The target was a polymerase beta nucleotidyltransferase domain-containing protein from Bacillota, possibly a single domain of it: MAATGELEKHKKEKLFALFRNNNILAVYLFGSRADGTAFADSDYDFGILLRETPALEKASSIMMEIQDEAAKILNCKIDVVVLNTATIEQKFLIISRGLLLFSEDDNLRTDFEDVTIRDYLDFKPFLDAYRRDVREAIKAGEFYA

The starting design was an 81-residue minibinder: SAEERLERQIKKLKKHGERYVKRYERMKKRYKKGKEKTTDEETRKKFEELIKELEEDLKQFEKDYENAIELIKRRHEQELA

The two are predicted to dock like this:
Amino acid sequence: MAATGELEKHKKEKLFALFRNNNILAVYLFGSRADGTAFADSDYDFGILLRETPALEKASSIMMEIQDEAAKILNCKIDVVVLNTATIEQKFLIISRGLLLFSEDDNLRTDFEDVTIRDYLDFKPFLDAYRRDVREAIKAGEFYA
Amino acid sequence: SAEERLERQIKKLKKHGERYVKRYERMKKRYKKGKEKTTDEETRKKFEELIKELEEDLKQFEKDYENAIELIKRRHEQELA
């Protein structure tokens, strides 16, 4: 098993075929396999981007299929996040810290990234204020009291 | 091309930053007006605190904005490598 971030060619070809068959626009590898802290038995974490935001049942069906089929190909557990419906923070963390594994249309992918960055920058001040308030409550004993 | 995508991404982020600064200026002006109109000292101090927090939020936004610019550039460099 290639634990160095480079997959065997035939495994990549099978993965890319799987992604194309499911009309996936882009896939990001994130987590320990992306940041170099993975062990041989570590999960693969995929963030998948679909061309259109799916209905909830469709998203679950695609997640399950990718998890099951990619696990057969990679012989490891696969965890999938559907980026289209992920939280703002999840979207940003995955695109910023992840490695781009697959991209069918770079223009549409970067359009998604642009919106995600913009939305995160809008959200960040509220997140920072919340975290500051939580830290102060913890220091004062109010949050746990 | 990759270069054209990079230029479009930077341009969109710049436009977003400009809109943020405009919203900041409008909110700061609103708080300053509230501070000037109140006769209650505690309310005046609350507006002063809101203005200070808003200024600190702008400084943090500028840091986050610059980090987003660097992220876009690093992703572009990784795609070329």
């Amino acid at each position: 098993m290639a634990a160095t971030g480079e997959l065997e060619k035939h495994k990549k070809e099978k993965l890319f075929a799987l992604f194309r068959n499911n009309n996936i626009l882009a896939v990001y590898l994130f987590g320990s396999r992306a940041d170099g802290t993975a062990f041989a038995d570590s999960d693969y974490d995929f963030g998948i981007l679909l061309r259109e935001t799916p209905a909830l049942e469709k998203a679950s069906s695609i997640m399950m299929e990718i998890q099951d089929e990619a696990a057969k190909i990679l012989n490891c557990k696969i965890d999938v996040v559907v980026l289209n419906t992920a939280t703002i923070e999840q979207k940003f963390l995955i695109i910023s810290r992840g490695l781009l594994l697959f991209s069918e249309d770079d223009n549409l992918r970067t359009d998604f990234e642009d919106v995600t960055i913009r939305d995160y920058l809008d959200f960040k001040p509220f997140l920072d204020a919340y975290r500051r308030d939580v830290r102060e409550a913890i220091k004062a004993g109010e949050f746990y009291a | 091309s990759a270069e054209e995508r990079l230029e479009r991404q930077i341009k969109k982020l710049k436009k977003h930053g400009e809109r943020y600064v405009k919203r900041y200026e409008r909110m700061k002006k609103r708080y300053k007006k509230g501070k000037e109109k109140t006769t209650d000292e505690e309310t005046r101090k609350k507006f002063e605190e809101l203005i200070k927090e808003l200024e600190e939020d702008l400084k943090q936004f500028e840091k986050d904005y610059e980090n987003a610019i660097e992220l876009i550039k690093r992703r572009h460099e990784q795609e070329l490598a």

The site was mostly helical. Hydrophobic target residues, including F92, I95, I117 and L121, lay among acidic ones such as E113, D114 and D122 and basic ones such as R109 and K124. From the binder's first helix, R5, Q9, K12 and H16 reached the target between D106 and D122. From its second, L71 and I72 rested against target I117, while D64, R75 and E79 formed salt bridges with target K124, E113 and R109, respectively.

All structures and changes in binding described here were computed, and none was measured.

## Variant 1

Mutating R to L at position 5, R to K at position 23 and I to F at position 72 made predicted binding weaker than in the starting design. Binder R5 had formed a salt bridge with target D106, which leucine cannot do, and binder I72 had lain against target I117. The variant could not be placed reliably on the target, so the cause remained unclear. The starting design stayed the current lead.

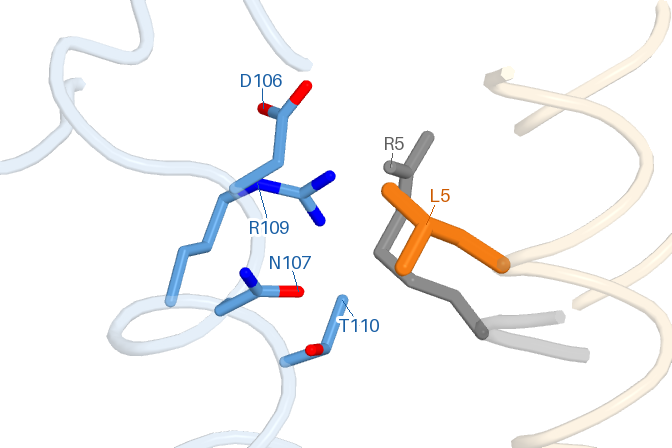
R to L at binder position 5, with the old side chain in gray, the new one in orange and target D106, N107, R109 and T110 in blue. The close-ups each come from a single predicted structure, whose polar contacts are dashed; only those that persist from model to model count as bonds in the text.

## Variant 2

Computed binding went up sharply with Q to R at position 9 and R to M at position 75, and both were carried forward. Binder Q9 had hydrogen-bonded to target D114, whereas R9 formed salt bridges with target E113 and D114. Binder position 75 gave up backbone hydrogen bonds and a bridge to target E113, but escaped the like charge of target R109 and settled against target I95, E113 and I117. Better charge matching probably helped, although the pose shifted and neither mutation was tested alone.

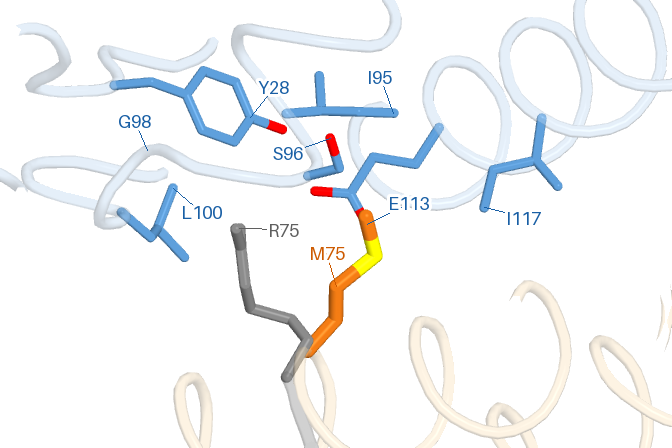
R to M at binder position 75, shown with target I95, E113 and I117.

## Variant 3

Q to F at position 60 and M to W at position 75 were predicted to diminish binding greatly. Binder F60 only grazed target D128. Binder W75 kept methionine's partners, but binder L71 lost contact with target I117, suggesting that the bulky ring disturbed the neighbouring fit.

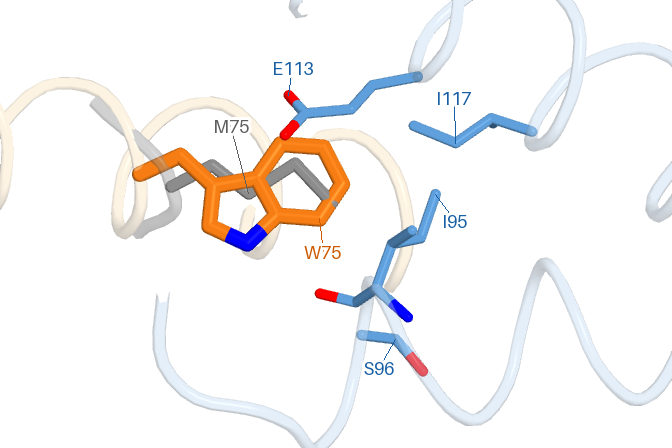
M to W at binder position 75, among target I95, S96, E113 and I117.

## Variant 4

With Y to K at position 20 and Y to V at position 65, predicted binding was stronger, and this became the current lead. Binder Y20 had only brushed target P125, while the positive K20 paired with target D122. Binder position 65 stayed in marginal contact with target L121, making the new salt bridge the likelier explanation.

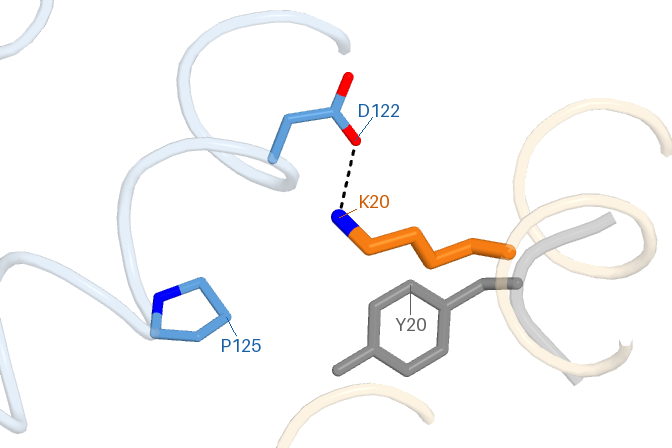
Y to K at binder position 20, shown with target D122 and P125.

## Variant 5

M to Q at position 27 and M to R at position 75 left computed binding essentially unchanged, and neither was retained. Binder position 27 made no lasting contact in either form. Binder R75 recovered its bridge to target E113 and hydrogen bonds to the backbone of target I95 and G98. However, it again approached target R109, and binder L71 lost target I117, so gains and costs may have cancelled.

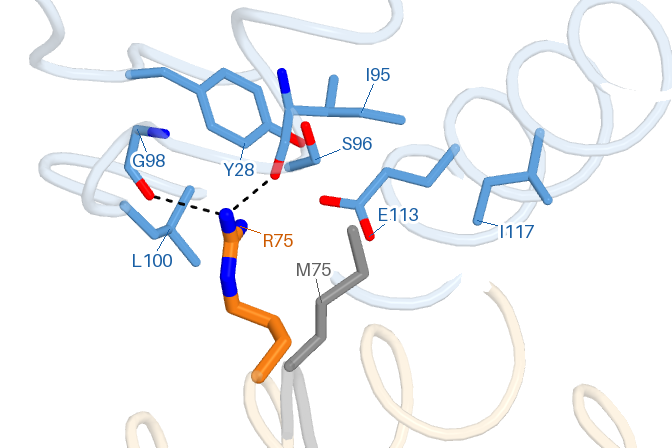
M to R at binder position 75, shown with target I95, G98, E113 and I117.

## Variant 6

Y to F at position 24 and E to N at position 53 were predicted to boost binding, and both entered the current lead. Without the hydroxyl, binder F24 made fuller contact with the nonpolar ring of target P125. Binder N53 lay against target R132, where glutamate had found no lasting partner. Either gain could have outweighed the lost contact between binder R5 and target N107.

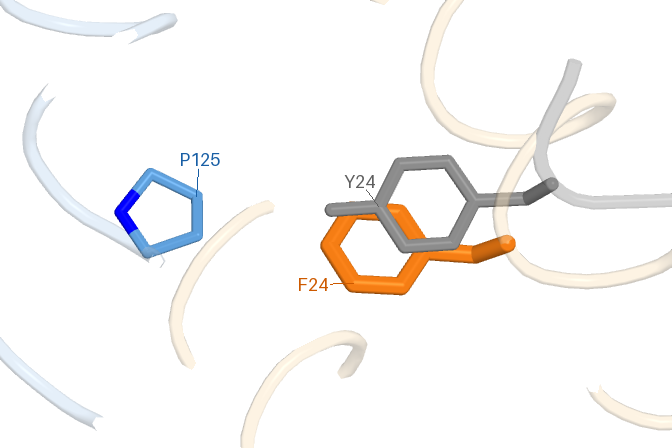
Y to F at binder position 24, beside target P125.

## Variant 7

Computed binding went down after F to P at position 24 and N to Q at position 53. The pose shifted, taking binder position 24 from target P125 to L127, and binder position 53 from target R132 to Y130. Binder D57 lost its salt bridge with target R132, and contacts with target L121 and K124 were reduced. Proline tends to distort helices and may have prompted the rearrangement.

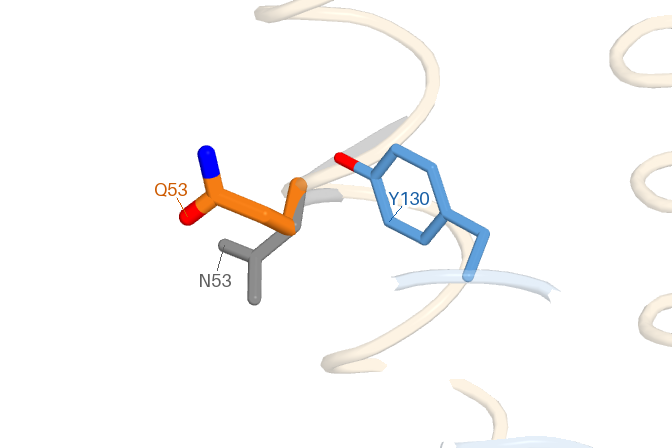
N to Q at binder position 53 near target Y130, with the old binder overlaid on the new pose.

## Variant 8

K to Y at position 20 and D to W at position 64 gave much weaker predicted binding. Binder Y20 offered target D122 a hydrogen bond in place of a salt bridge. Binder W64 lay across target L121, K124 and F126 in a shifted pose, but could not pair with the lysine's charge as aspartate had. The added nonpolar contact apparently did not compensate for the lost charge pairs.

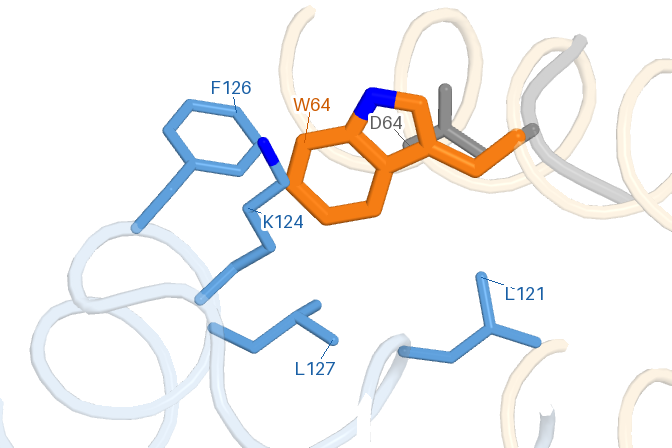
D to W at binder position 64 near target L121, K124 and F126, with the old binder overlaid on the new pose.

## Variant 9

Together, E to Y at position 49, E to D at position 56 and R to Q at position 74 lowered computed binding. None of the new residues held a target contact. Binder E49 had sat near the like-charged target E136, but any relief from replacing it may have been outweighed by losing binder R74's hydrogen bond to the backbone of target S96 and binder E56's faint contact with target R132.

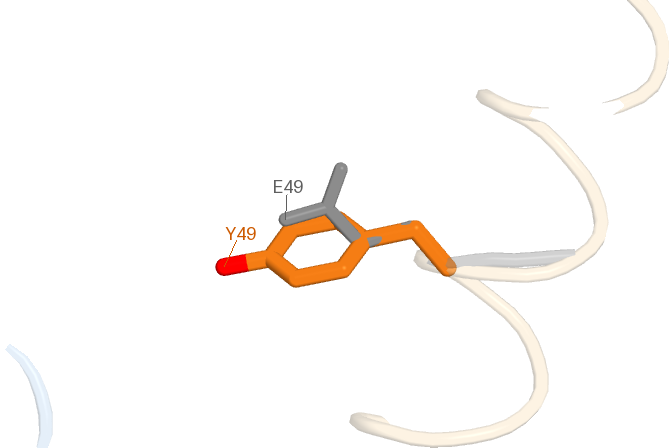
E to Y at binder position 49, with the old binder overlaid on the new pose and no target residue near enough to draw.

## Variant 10

Predicted binding was stronger with E to R at position 49, F to Y at position 61 and E to D at position 79, and all were kept. Binder Y61 retained target L121 and also reached target P125. The shorter binder D79 preserved the bridge to target R109 without approaching the acidic target D106. Binder R49 had no lasting partner, but removed a negative charge near target E136. Binder R5 also traded its bridge to target D106 for hydrogen bonds with target N107 and T110. Reduced repulsion and broader ring contact may both have contributed.

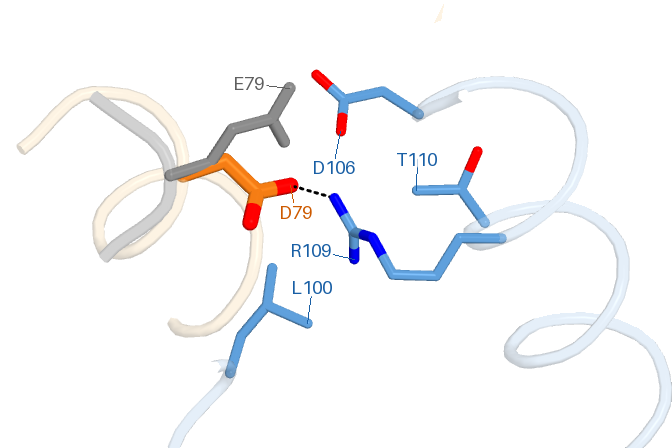
E to D at binder position 79, shown with target D106, R109 and T110.

## Variant 11

E to T at position 56 and I to M at position 72 made little difference to predicted binding and were not carried forward. Binder T56 lost a marginal contact with target R132. Binder M72 only skimmed target D114 and I117, where isoleucine had rested against the latter, and binder R9 lost its bridge to target E113. The contacts did not explain why these losses were tolerated.

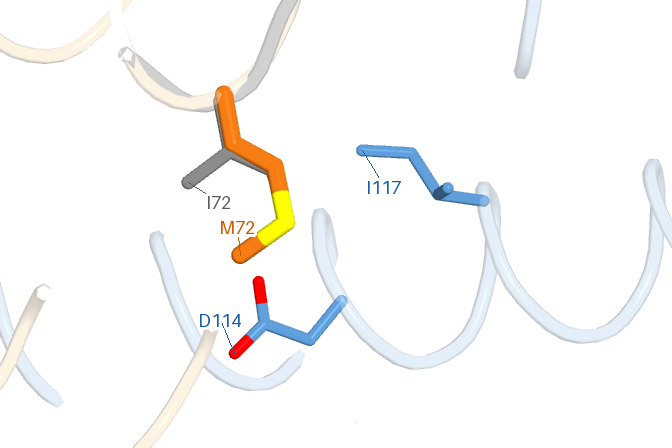
I to M at binder position 72, beside target D114 and I117.

## Variant 12

Computed binding went down steeply with D to Y at position 57 and Q to H at position 60. Binder Y57 lay against target P125 instead of bridging to target R132, and binder H60 lost glutamine's faint contacts. Despite some gains elsewhere, binder F24 lost target P125 and binder L13 lost target I117 and L121. Tyrosine may have both removed a useful charge and displaced existing hydrophobic contacts.

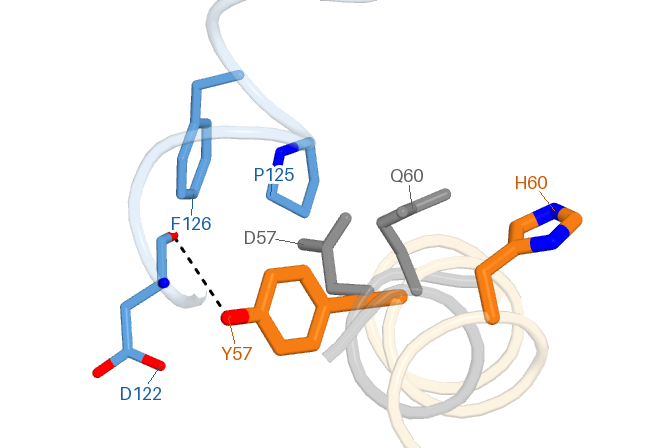
D to Y at binder position 57 and Q to H at position 60, with target D122, P125 and F126 and the old binder overlaid on the new pose.

## Variant 13

R to P at position 9 and E to K at position 56 were predicted to diminish binding severely. The binder adopted a different pose, with its P9 against target Y130 and the arginine's bridges to target E113 and D114 gone. Binder K56 had no lasting partner. Lost charge pairing and a proline within the first helix were both plausible causes.

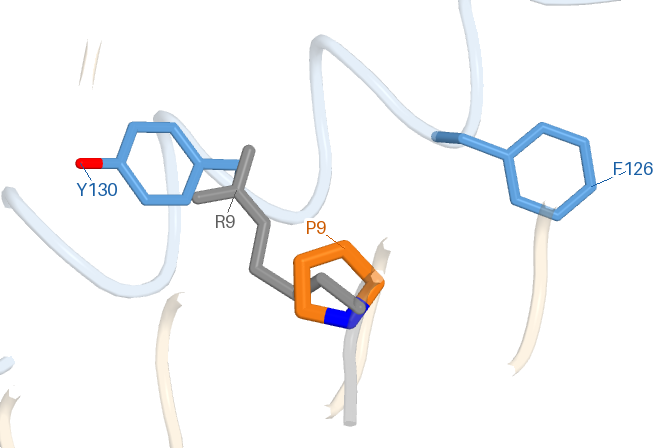
R to P at binder position 9 near target F126 and Y130, with the old binder overlaid on the new pose.

## Variant 14

D to S at position 57, Q to N at position 60 and D to E at position 79 produced weaker predicted binding. Binder E79 still paired with target R109, and binder N60 remained peripheral. Binder S57, small and neutral, only brushed target R132. That lost salt bridge was a likely contributor, although binder R5 also lost polar bonds to target N107, T110 and D111.

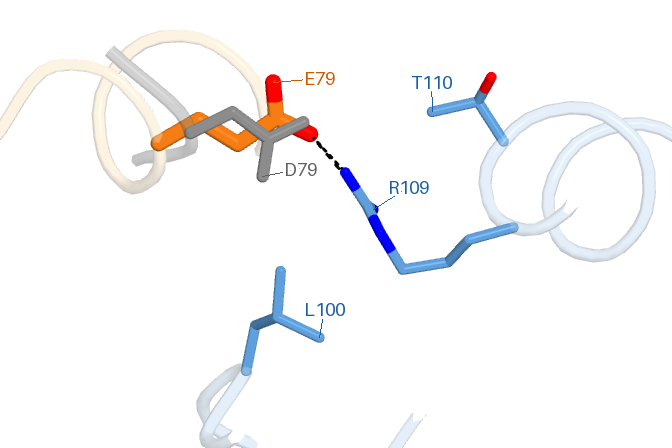
D to E at binder position 79, shown with target L100, R109 and T110.

## Variant 15

After K to V at position 20 and D to E at position 57, computed binding went down. Binder K20 was only in light contact with target D122 in the current lead, as was V20, and binder E57 kept the bridge to target R132. These contacts explained little. The cost may have been indirect, since binder L13 lost target L121 and binder F24 lost target P125.

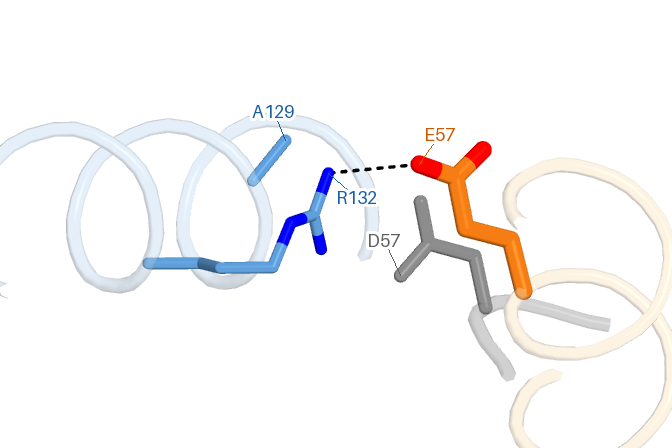
D to E at binder position 57, beside target A129 and R132.

## Variant 16

Predicted binding was far weaker with L to I at position 13, D to H at position 57 and A to R at position 68. In the current lead, binder L13 and A68 both met target L121, and binder D57 paired with target R132. A long, charged arginine may have fitted poorly in alanine's place, but no reliable pose emerged and the effects could not be separated.

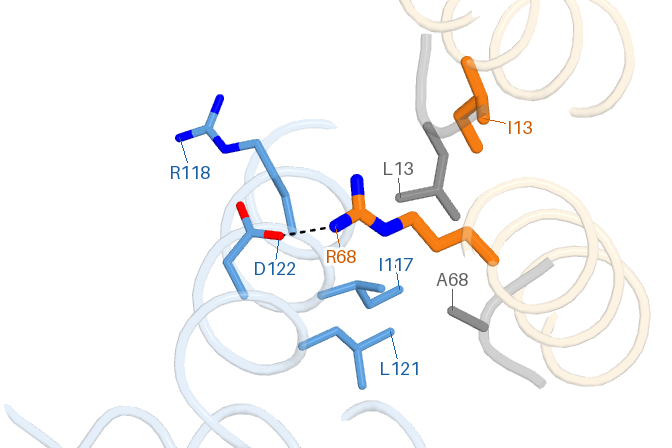
A to R at binder position 68 and L to I at position 13, with target I117, R118, L121 and D122.

## Variant 17

R to Q at position 9 and V to I at position 65 sent computed binding sharply down. Binder Q9 made a hydrogen bond to target D114 in place of the bridges to target E113 and D114, while binder I65 remained at the fringe of target L121. Binder R5 and L13 lost contacts too. The result pointed to a role for positive charge at position 9, consistent with variant 2.

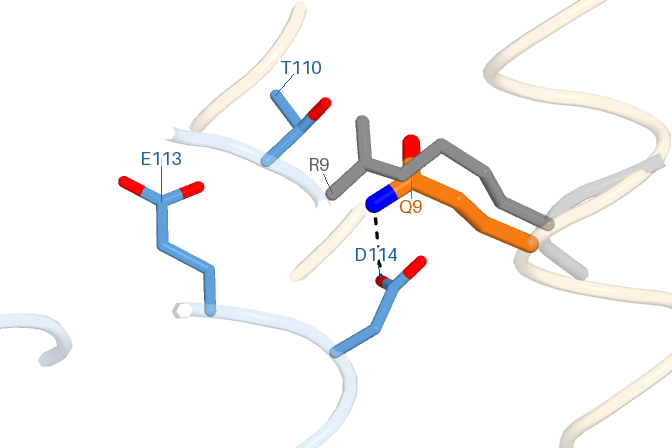
R to Q at binder position 9, shown with target T110, E113 and D114.

## The final design and the target's preferences

Variant 10 was the best overall, combining its mutations with those of variants 2, 4 and 6. Its interface was modelled with confidence, and its predicted binding was far stronger than that of the starting design.

Its sequence was: SAEERLERRIKKLKKHGERKVKRFERMKKRYKKGKEKTTDEETRKKFERLIKNLEEDLKQYEKDVENAIELIKRMHEQDLA

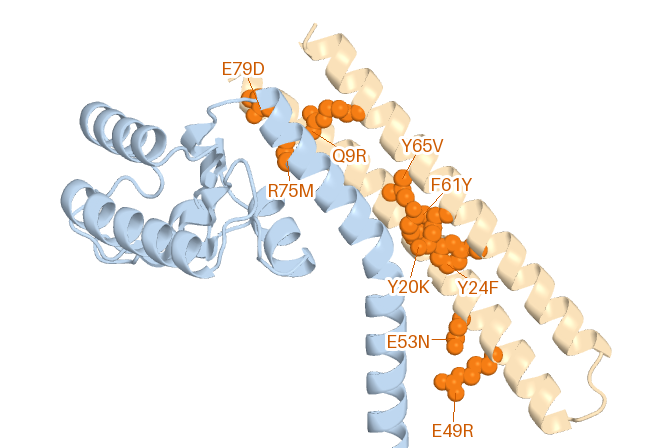
The final complex, with the target in pale blue, the binder in pale orange and side chains that differ from the start as orange spheres.

Because mutations were always combined, preferences at single positions remained inferences. The predictions favored a hydrophobic centre, with binder L13, A68, L71 and I72 covering target I117 and L121, and aromatic rings at binder positions 24 and 61 meeting target P125. Around it they favored complementary charges: binder R9 against target E113 and D114, binder R5 against target D111, and binder aspartates at positions 57, 64 and 79 against target R132, K124 and R109, respectively. Lysine appeared to suit binder position 20, near target D122, while position 75 seemed to accept methionine or arginine.

The predictions disfavored proline within the first helix, tryptophan at positions 64 and 75, and the loss of arginine at position 9. Every variant that replaced binder D57 had weaker computed binding, even the one with glutamate, suggesting that side-chain length may matter there alongside charge.